# Shaping an antibody interface against an ArsR/SmtB family transcription factor

The target is an ArsR/SmtB family transcription factor from an unclassified Curtobacterium.

Target sequence: MSESSSEPAVLDIISGLGNVTRALIIRSLSGMATPRSADEIAETLNVSRDNAQEHIAVLAKLGVLTLTPAAGPTARPRYLVDTETLSRRLEQTRTYLLNQ

Starting antibody Fv, with heavy (HC) and light (LC) chains each numbered sequentially: VH: EVQLQESGPGLAKPSQTLSLTCSVTGSIRKYEVWNWIRKFPGNKLEYMGYISYDGDTYYNPSLKSQISITRDTSKNHYYLQLNSVTTEDTATYYCARLRNIPHPMDVWGTGTTVTVSS VL: DIVLTQSPASLPVSLGQRATISCRASKSYSEDGLIFLHWYQQKPGQPPKPLIYLVDALASGVPARFSGSGSGTDFTLNIHPVEEEDAATYYCQHFGGDGQTFGGGTKLEIK

A model of the two together, with the target as the first chain:
Amino acid sequence: MSESSSEPAVLDIISGLGNVTRALIIRSLSGMATPRSADEIAETLNVSRDNAQEHIAVLAKLGVLTLTPAAGPTARPRYLVDTETLSRRLEQTRTYLLNQ
Amino acid sequence: EVQLQESGPGLAKPSQTLSLTCSVTGSIRKYEVWNWIRKFPGNKLEYMGYISYDGDTYYNPSLKSQISITRDTSKNHYYLQLNSVTTEDTATYYCARLRNIPHPMDVWGTGTTVTVSS
Amino acid sequence: DIVLTQSPASLPVSLGQRATISCRASKSYSEDGLIFLHWYQQKPGQPPKPLIYLVDALASGVPARFSGSGSGTDFTLNIHPVEEEDAATYYCQHFGGDGQTFGGGTKLEIK
Repeated sequence: MSESSSEPAVLDIISGLGNVTRALIIRSLSGMATPRSADEIAETLNVSRDNAQEHIAVLAKLGVLTLTPAAGPTARPRYLVDTETLSRRLEQTRTYLLNQ
Repeated sequence: EVQLQESGPGLAKPSQTLSLTCSVTGSIRKYEVWNWIRKFPGNKLEYMGYISYDGDTYYNPSLKSQISITRDTSKNHYYLQLNSVTTEDTATYYCARLRNIPHPMDVWGTGTTVTVSS
Repeated sequence: DIVLTQSPASLPVSLGQRATISCRASKSYSEDGLIFLHWYQQKPGQPPKPLIYLVDALASGVPARFSGSGSGTDFTLNIHPVEEEDAATYYCQHFGGDGQTFGGGTKLEIK
């Protein structure tokens, strides 16, 4: 059973992307030219800041979101999609589901 | 694949300026942050500072009067300058990439050791 | 800046046992619900490599016998079962707008 080493990572990505708000965050950010703050993401999706932050944290832990450096103590993080990581993890998921 | 290699003088004398180079091979991505870290004898690590894609810098407050981090984007080189060194600056110096801030520094150079002695 | 205090400084452990390493921060810090507390492993003759990020997430390629936990100011790295290749120095690190610092390190030794 050669697929056992990739299964936890695949199940994590399925769980992480299996949420409408998180999918909309990814889609919204992918259509934008510049990184967005949690507040800007919340405004774009018409959700509360706390709700957006919860979903952003899940995506950030998965490596799906890249965060730009914040300069100084009052700067807020800004997010964009790590398309290379997302594409790689989706390909791993495709391979796993097709039992390959 | 990104690879980093530090280079420096190996030996320095007290009061001199220490100059180190981090040479990067492979793809450089927008929003990456390039860090300098040193390891002292006794295995303590000290974060020294970074330079961002936009050229913004951060310096450890304990080093702020001595340190300068610069870059040459045409060569993919990152530079560390540390003024007025003492024997306390004897360390192995590393450069490291931070590709994604929520995540740790993922690619490190092999390090260059600098000994500061008379 | 946040000061990170690791304990113990040296940790001898037998193969197959549990190793527990503590990192205590001088104050709590979070941004957007994320705690930027990471763990690195440095084996002799190698540069540090990422082990755990954001308190409890495993870095790529890290086996499940490593785990992280904590909240507020108290954070823990666990290794169970300890294997021979785990002989290394472990560092916690804070990276955020309030500063970037490393803990003092914990040297894990196999008895």

Every binding outcome here, like every structure, is a computed prediction and not a measurement.

## HC CDR3 and the target helix around A60

The first design is HC Y50L + HC H103W. HC Y50 grazes target P69, A70 and A71, and HC H103 hydrogen-bonds to the backbone of target A60. Against the starting sequence, which serves as the working design, the variant is at a predicted disadvantage. The leucine makes no lasting contact, the tryptophan only brushes target G63, and HC N100 loses its bond to the target L65 backbone. The lost hydrogen bonds may explain the drop.

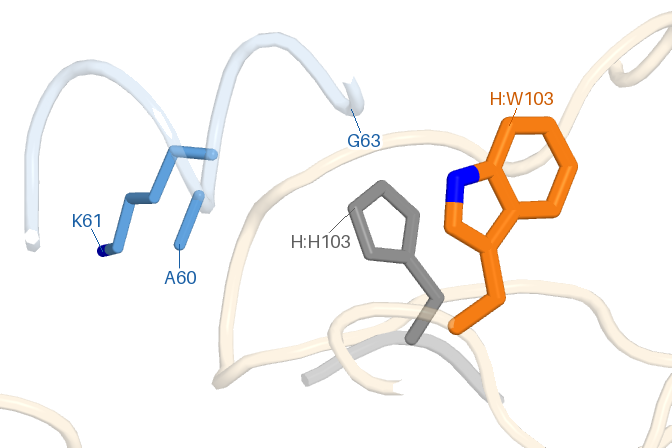
HC H103W near target A60, K61 and G63, with the old side chain gray, the new one orange and target residues blue. Dashes in these pictures mark polar contacts in a single prediction; a bond that most other predictions lack is treated as absent in the text.

Next is HC I101L + LC Y53R. HC I101 lies against target L67, T68 and P69, while the framework residue LC Y53 rests on target K61 and bonds to its backbone. Versus the working design, the pair is predicted to bind worse. Packing against target T68 and K61 diminishes, and HC N100 and HC H103 lose their bonds to the target backbone. An arginine beside a lysine may also bring repulsion.

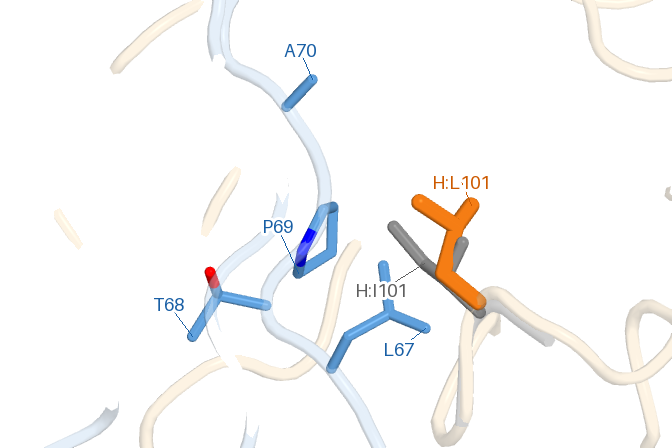
HC I101L beside target L67, T68 and P69.

LC A57V enlarges a CDR2 residue that has no stable contact. As a result, predicted affinity holds, and the change is not kept. The valine reaches target K61, but LC Y53 stops packing there, so one contact seems to replace another.

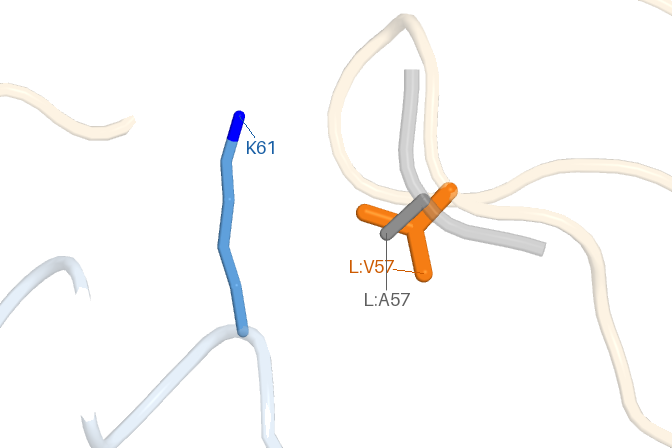
LC A57V beside target K61.

LC L34F + LC Y53Q alters residues resting on target A57 and K61, respectively. In predicted binding, a large advantage goes to the working design. The variant cannot be placed reliably, so its contacts are unknown. Phenylalanine may crowd the helix, and glutamine lacks the tyrosine's broad packing face.

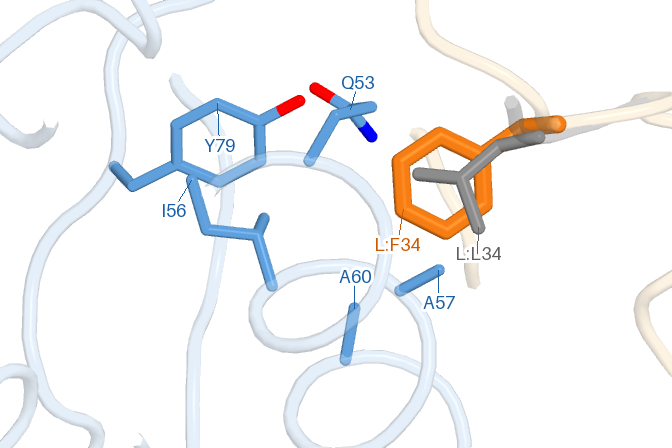
LC L34F near target I56, A57, A60 and Y79.

## Polar contacts around the rim

In LC D32T + LC L54E, the original aspartate hydrogen-bonds to target Q53 and Y79 and pairs with target R76, while the leucine lies against target K61. Versus the working design, this variant is expected to bind far worse. No trustworthy structure emerges, but shrinking a polar network and charging a hydrophobic contact could both be costly.

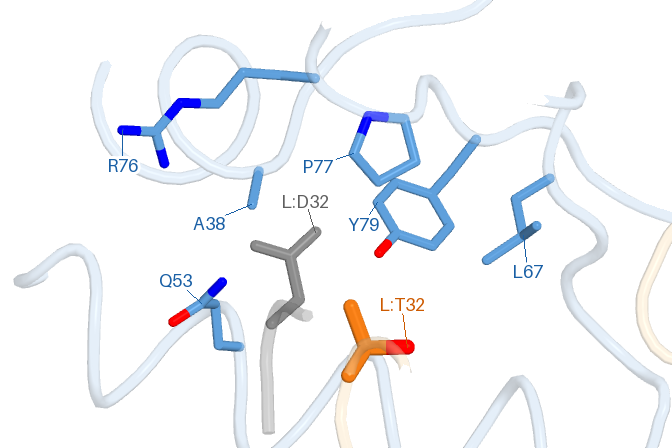
LC D32T among target Q53, R76 and Y79.

LC E31V + LC D32E lengthens that aspartate and replaces its neighbor, which forms a salt bridge with target R76 and touches target P77. Predicted affinity decreases. The binding geometry is uncertain; one negative charge is gone, and the other may reach past its partners.

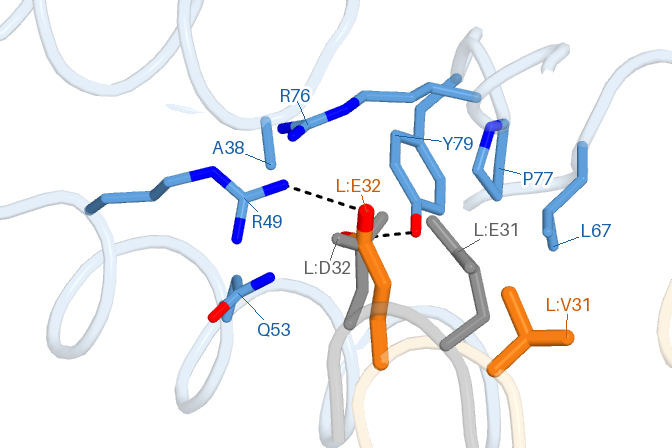
LC E31V + LC D32E near target Q53, R76, P77 and Y79.

HC S52D replaces a CDR2 serine that just brushes target P69. The predicted advantage lies with the working design. With no dependable model of the complex, one can only suspect that a carboxylate gains little beside a nonpolar proline.

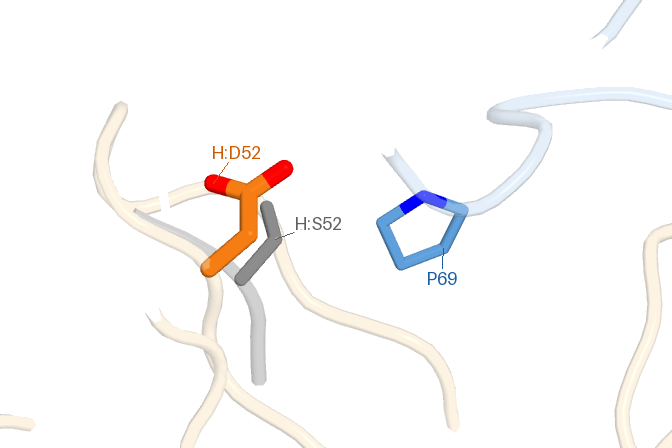
HC S52D beside target P69.

HC Y31R + HC S52D repeats that change and replaces a tyrosine lying across target P35, T68 and L80. Versus the working design, it is predicted to bind about equally well, and it is set aside. The arginine retains only target L80, the aspartate grazes target P69, and HC V33 leaves that proline. These contacts do not explain why the pair ties when HC S52D alone falls behind.

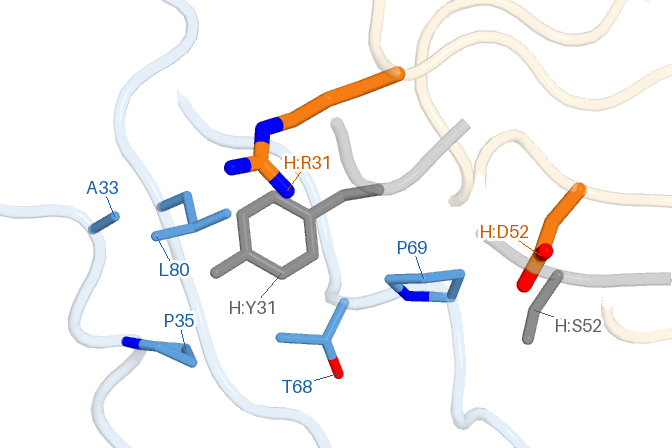
HC Y31R + HC S52D near target P35, T68, P69 and L80.

LC D56S removes the acid from a salt bridge with target K61. As a result, computed affinity decreases. The new arrangement is unresolved, but this single change suggests that the charge pair matters.

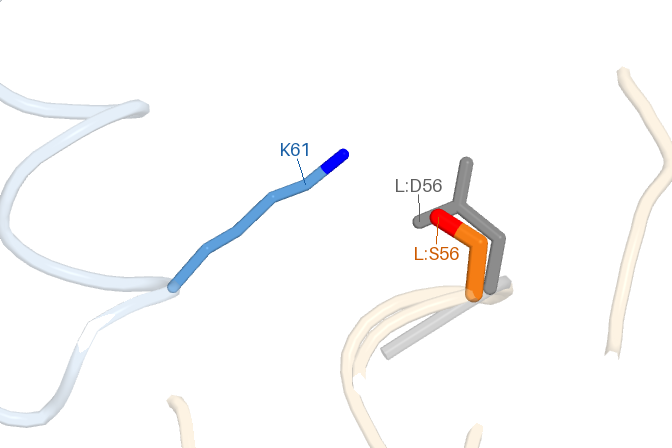
LC D56S beside target K61.

HC R99K + LC L54I preserves each side chain's chemical class. The arginine forms salt bridges with target D82 and E84 and a hydrogen bond with target T85; the leucine touches target K61. The prediction favors the working design. No reliable contacts are available, though lysine may be unable to span the guanidinium group's partners, and isoleucine may fit differently.

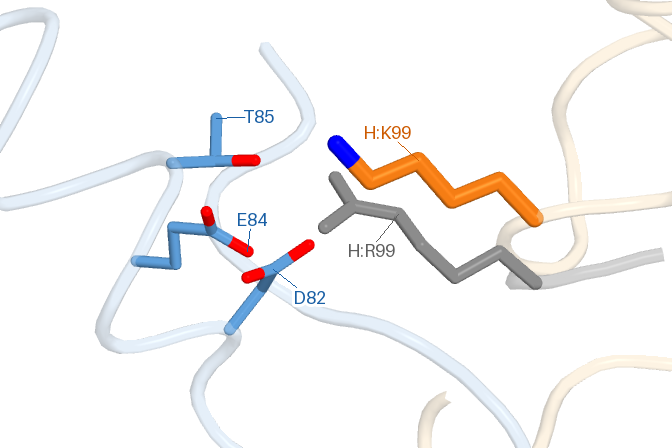
HC R99K facing target D82, E84 and T85.

## The central patch around target L67 and Y79

HC P102L + LC L34I changes a proline on target A60 and L67 and a leucine on target A57. Versus the working design, the pair is predicted to bind better, and both changes are carried forward. HC L102 adds target L65 and T66 to the proline's contacts, LC I34 stays on target A57, and LC L54 gains target A60. Fuller packing between helix and strand is the likely reason, though neither change is tested alone.

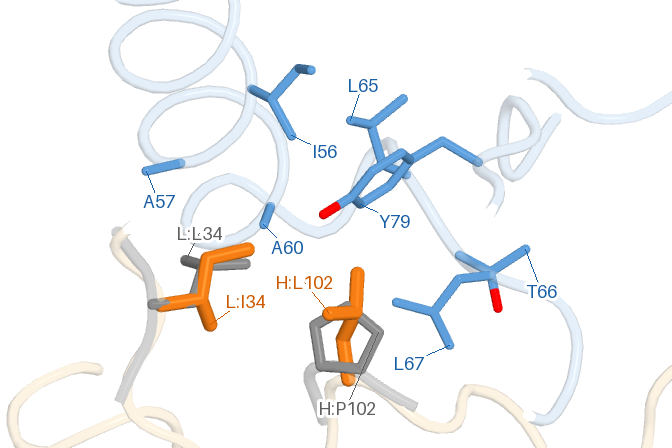
HC P102L + LC L34I against target A57, A60, L65, T66 and L67.

LC D32N neutralizes the aspartate, which now both packs against and hydrogen-bonds to target Q53 and Y79. Predicted affinity decreases sharply. The complex cannot be modelled with confidence. Since asparagine is nearly the same size, the position probably needs the charge or the accepting oxygens of a carboxylate.

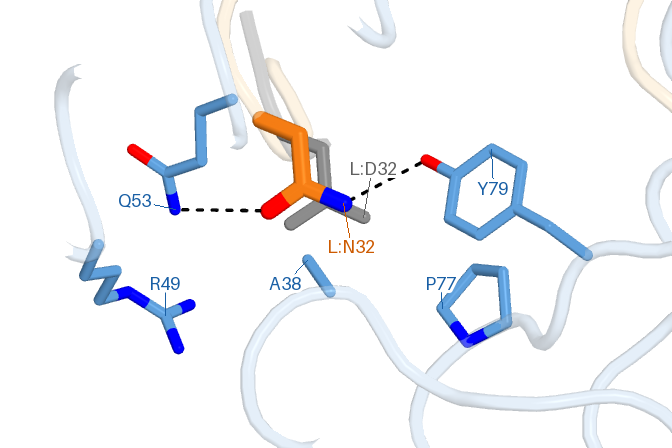
LC D32N near target R49, Q53 and Y79.

In HC I101M + LC A57V, the isoleucine currently touches target L67 and P69, and the alanine has no regular partner. The predicted advantage goes to the variant, which becomes the working design. HC M101 covers target L67, T68 and P69 and makes a main-chain hydrogen bond with target L67. LC V57 meets target K61 and LC I34 reaches target Y79, although LC Y53 loses its hydrogen bond. The valine's earlier tie hints that the flexible methionine helps, but that test had a different background.

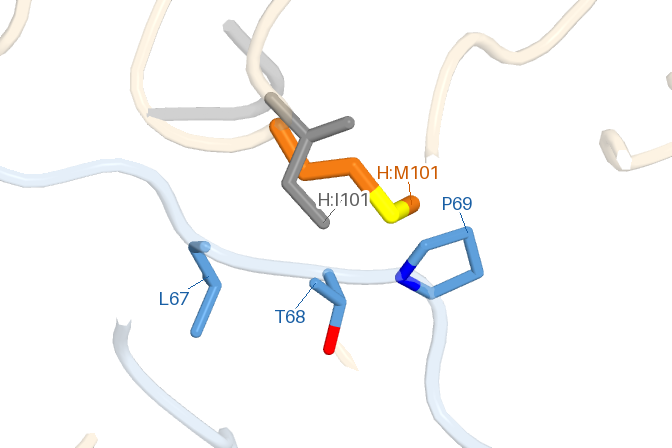
HC I101M along target L67, T68 and P69.

HC L102T + LC I34P replaces the leucine spanning target A60 and L65 to L67 and the isoleucine on target A57, A60 and Y79. Versus the working design, modelled binding is far worse. No credible placement results. Both new residues offer less hydrophobic surface, and proline may also distort LC CDR1.

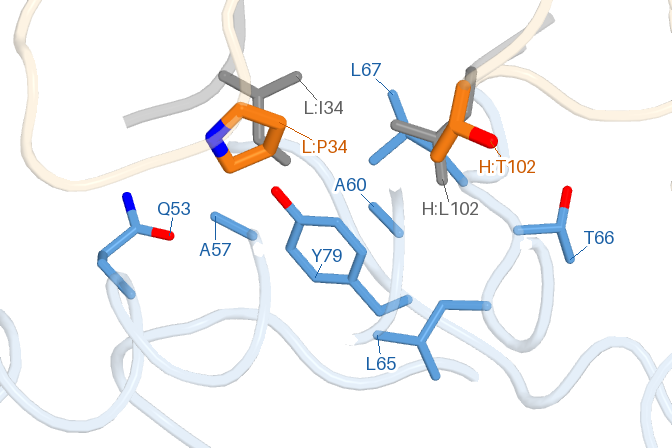
HC L102T + LC I34P near target A57, A60, L67 and Y79.

## The target's P69 to P77 loop and the outer edges

LC G97L adds a side chain at a CDR3 position with no persistent contact. As a result, predicted affinity increases, and the change joins the working design. The leucine lies against target A75, R76 and P77, and its backbone bonds to that of target G72. HC Y31 and HC R99 gain packing, and LC Y53 recovers its hydrogen bond. Engaging more of this loop probably accounts for the gain.

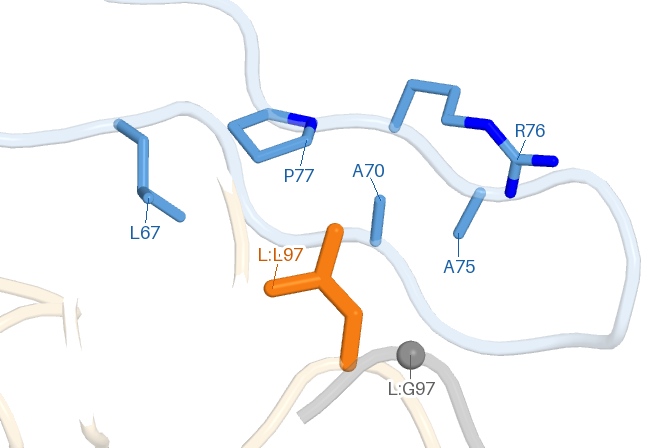
LC G97L beside target A75, R76 and P77.

HC R29G removes a side chain that pairs with target E84. In predicted binding it ties with the working design, so the arginine stays. Glycine makes no stable contact, and HC Y31 releases target T68 and P69 as HC Y50 settles on that proline. The salt bridge may be dispensable because HC R99 also engages target E84.

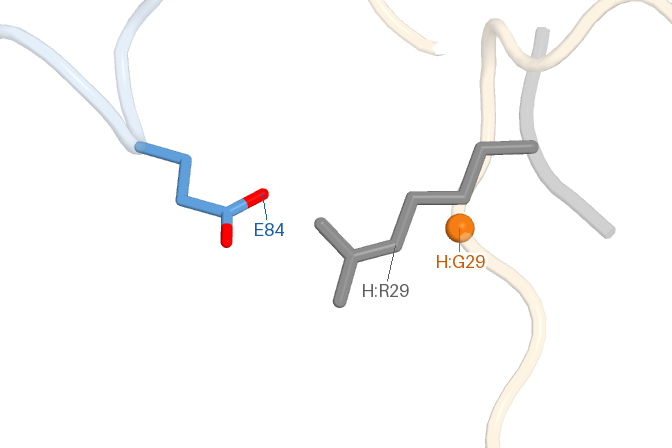
HC R29G near target E84.

HC S52D + LC E31F changes residues now resting on target P69 and P77, respectively. Versus the working design, it is predicted to bind worse. Both contacts persist, and the phenylalanine adds target L67. HC N100 and HC M101 gain bonds to the target L67 backbone, but HC N100 loses those to target T66 and D82, and HC R99 packs less. This rearrangement may be costly, as may the aspartate, earlier unfavorable alone.

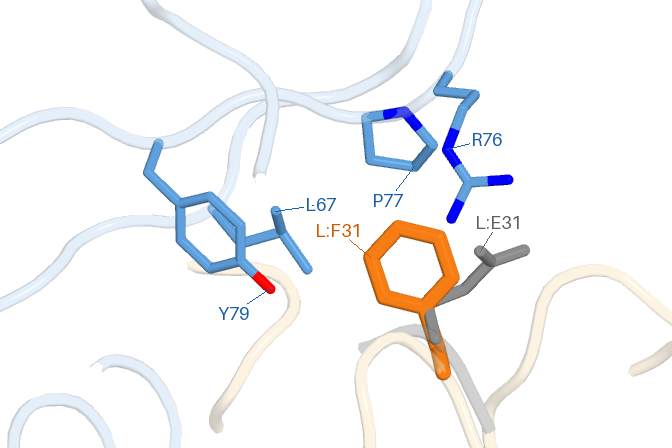
LC E31F near target L67, R76 and P77.

HC E32S + HC Y58L replaces a glutamate without a lasting contact and a tyrosine on target A71. Expected affinity decreases. Neither new residue holds the target, and contacts shift elsewhere: HC N100, for example, trades target T66 for the target L67 backbone. Lost aromatic packing is a plausible cause, but the glutamate could matter indirectly.

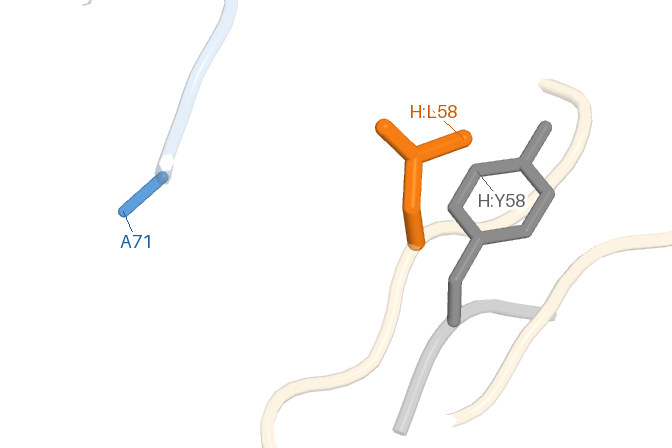
HC Y58L beside target A71.

## The interface as a whole

The best design carries HC I101M + HC P102L + LC L34I + LC A57V + LC G97L. It is predicted to bind far better than the start, with a confidently modelled interface.

Final sequence: VH: EVQLQESGPGLAKPSQTLSLTCSVTGSIRKYEVWNWIRKFPGNKLEYMGYISYDGDTYYNPSLKSQISITRDTSKNHYYLQLNSVTTEDTATYYCARLRNMLHPMDVWGTGTTVTVSS VL: DIVLTQSPASLPVSLGQRATISCRASKSYSEDGIIFLHWYQQKPGQPPKPLIYLVDVLASGVPARFSGSGSGTDFTLNIHPVEEEDAATYYCQHFGLDGQTFGGGTKLEIK

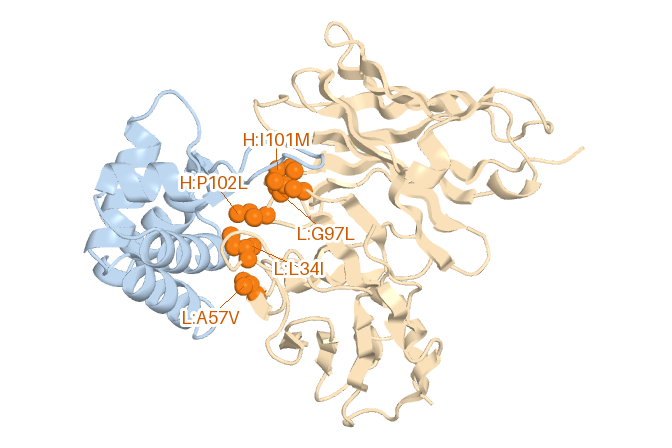
The final complex, with the target pale blue, the binder pale orange and side chains that differ from the start as orange spheres.

The predictions favor a hydrophobic center: methionine at HC 101 and leucine at HC 102 along target L65 to P69, with isoleucine at LC 34 against the helix and valine at LC 57 beside target K61. Leucine at LC 97 extends the packing to target A75 through P77.

Around that center, they favor keeping aspartate at LC 32 for target Q53 and Y79, and aspartate at LC 56 for target K61. Paired changes suggest, less directly, keeping HC R99 for target D82, E84 and T85, and LC Y53 and LC L54 on target K61. HC R29 appears optional. The changes to avoid are neutralizing either aspartate, adding one at HC 52, and placing a small polar residue at HC 102 together with proline at LC 34.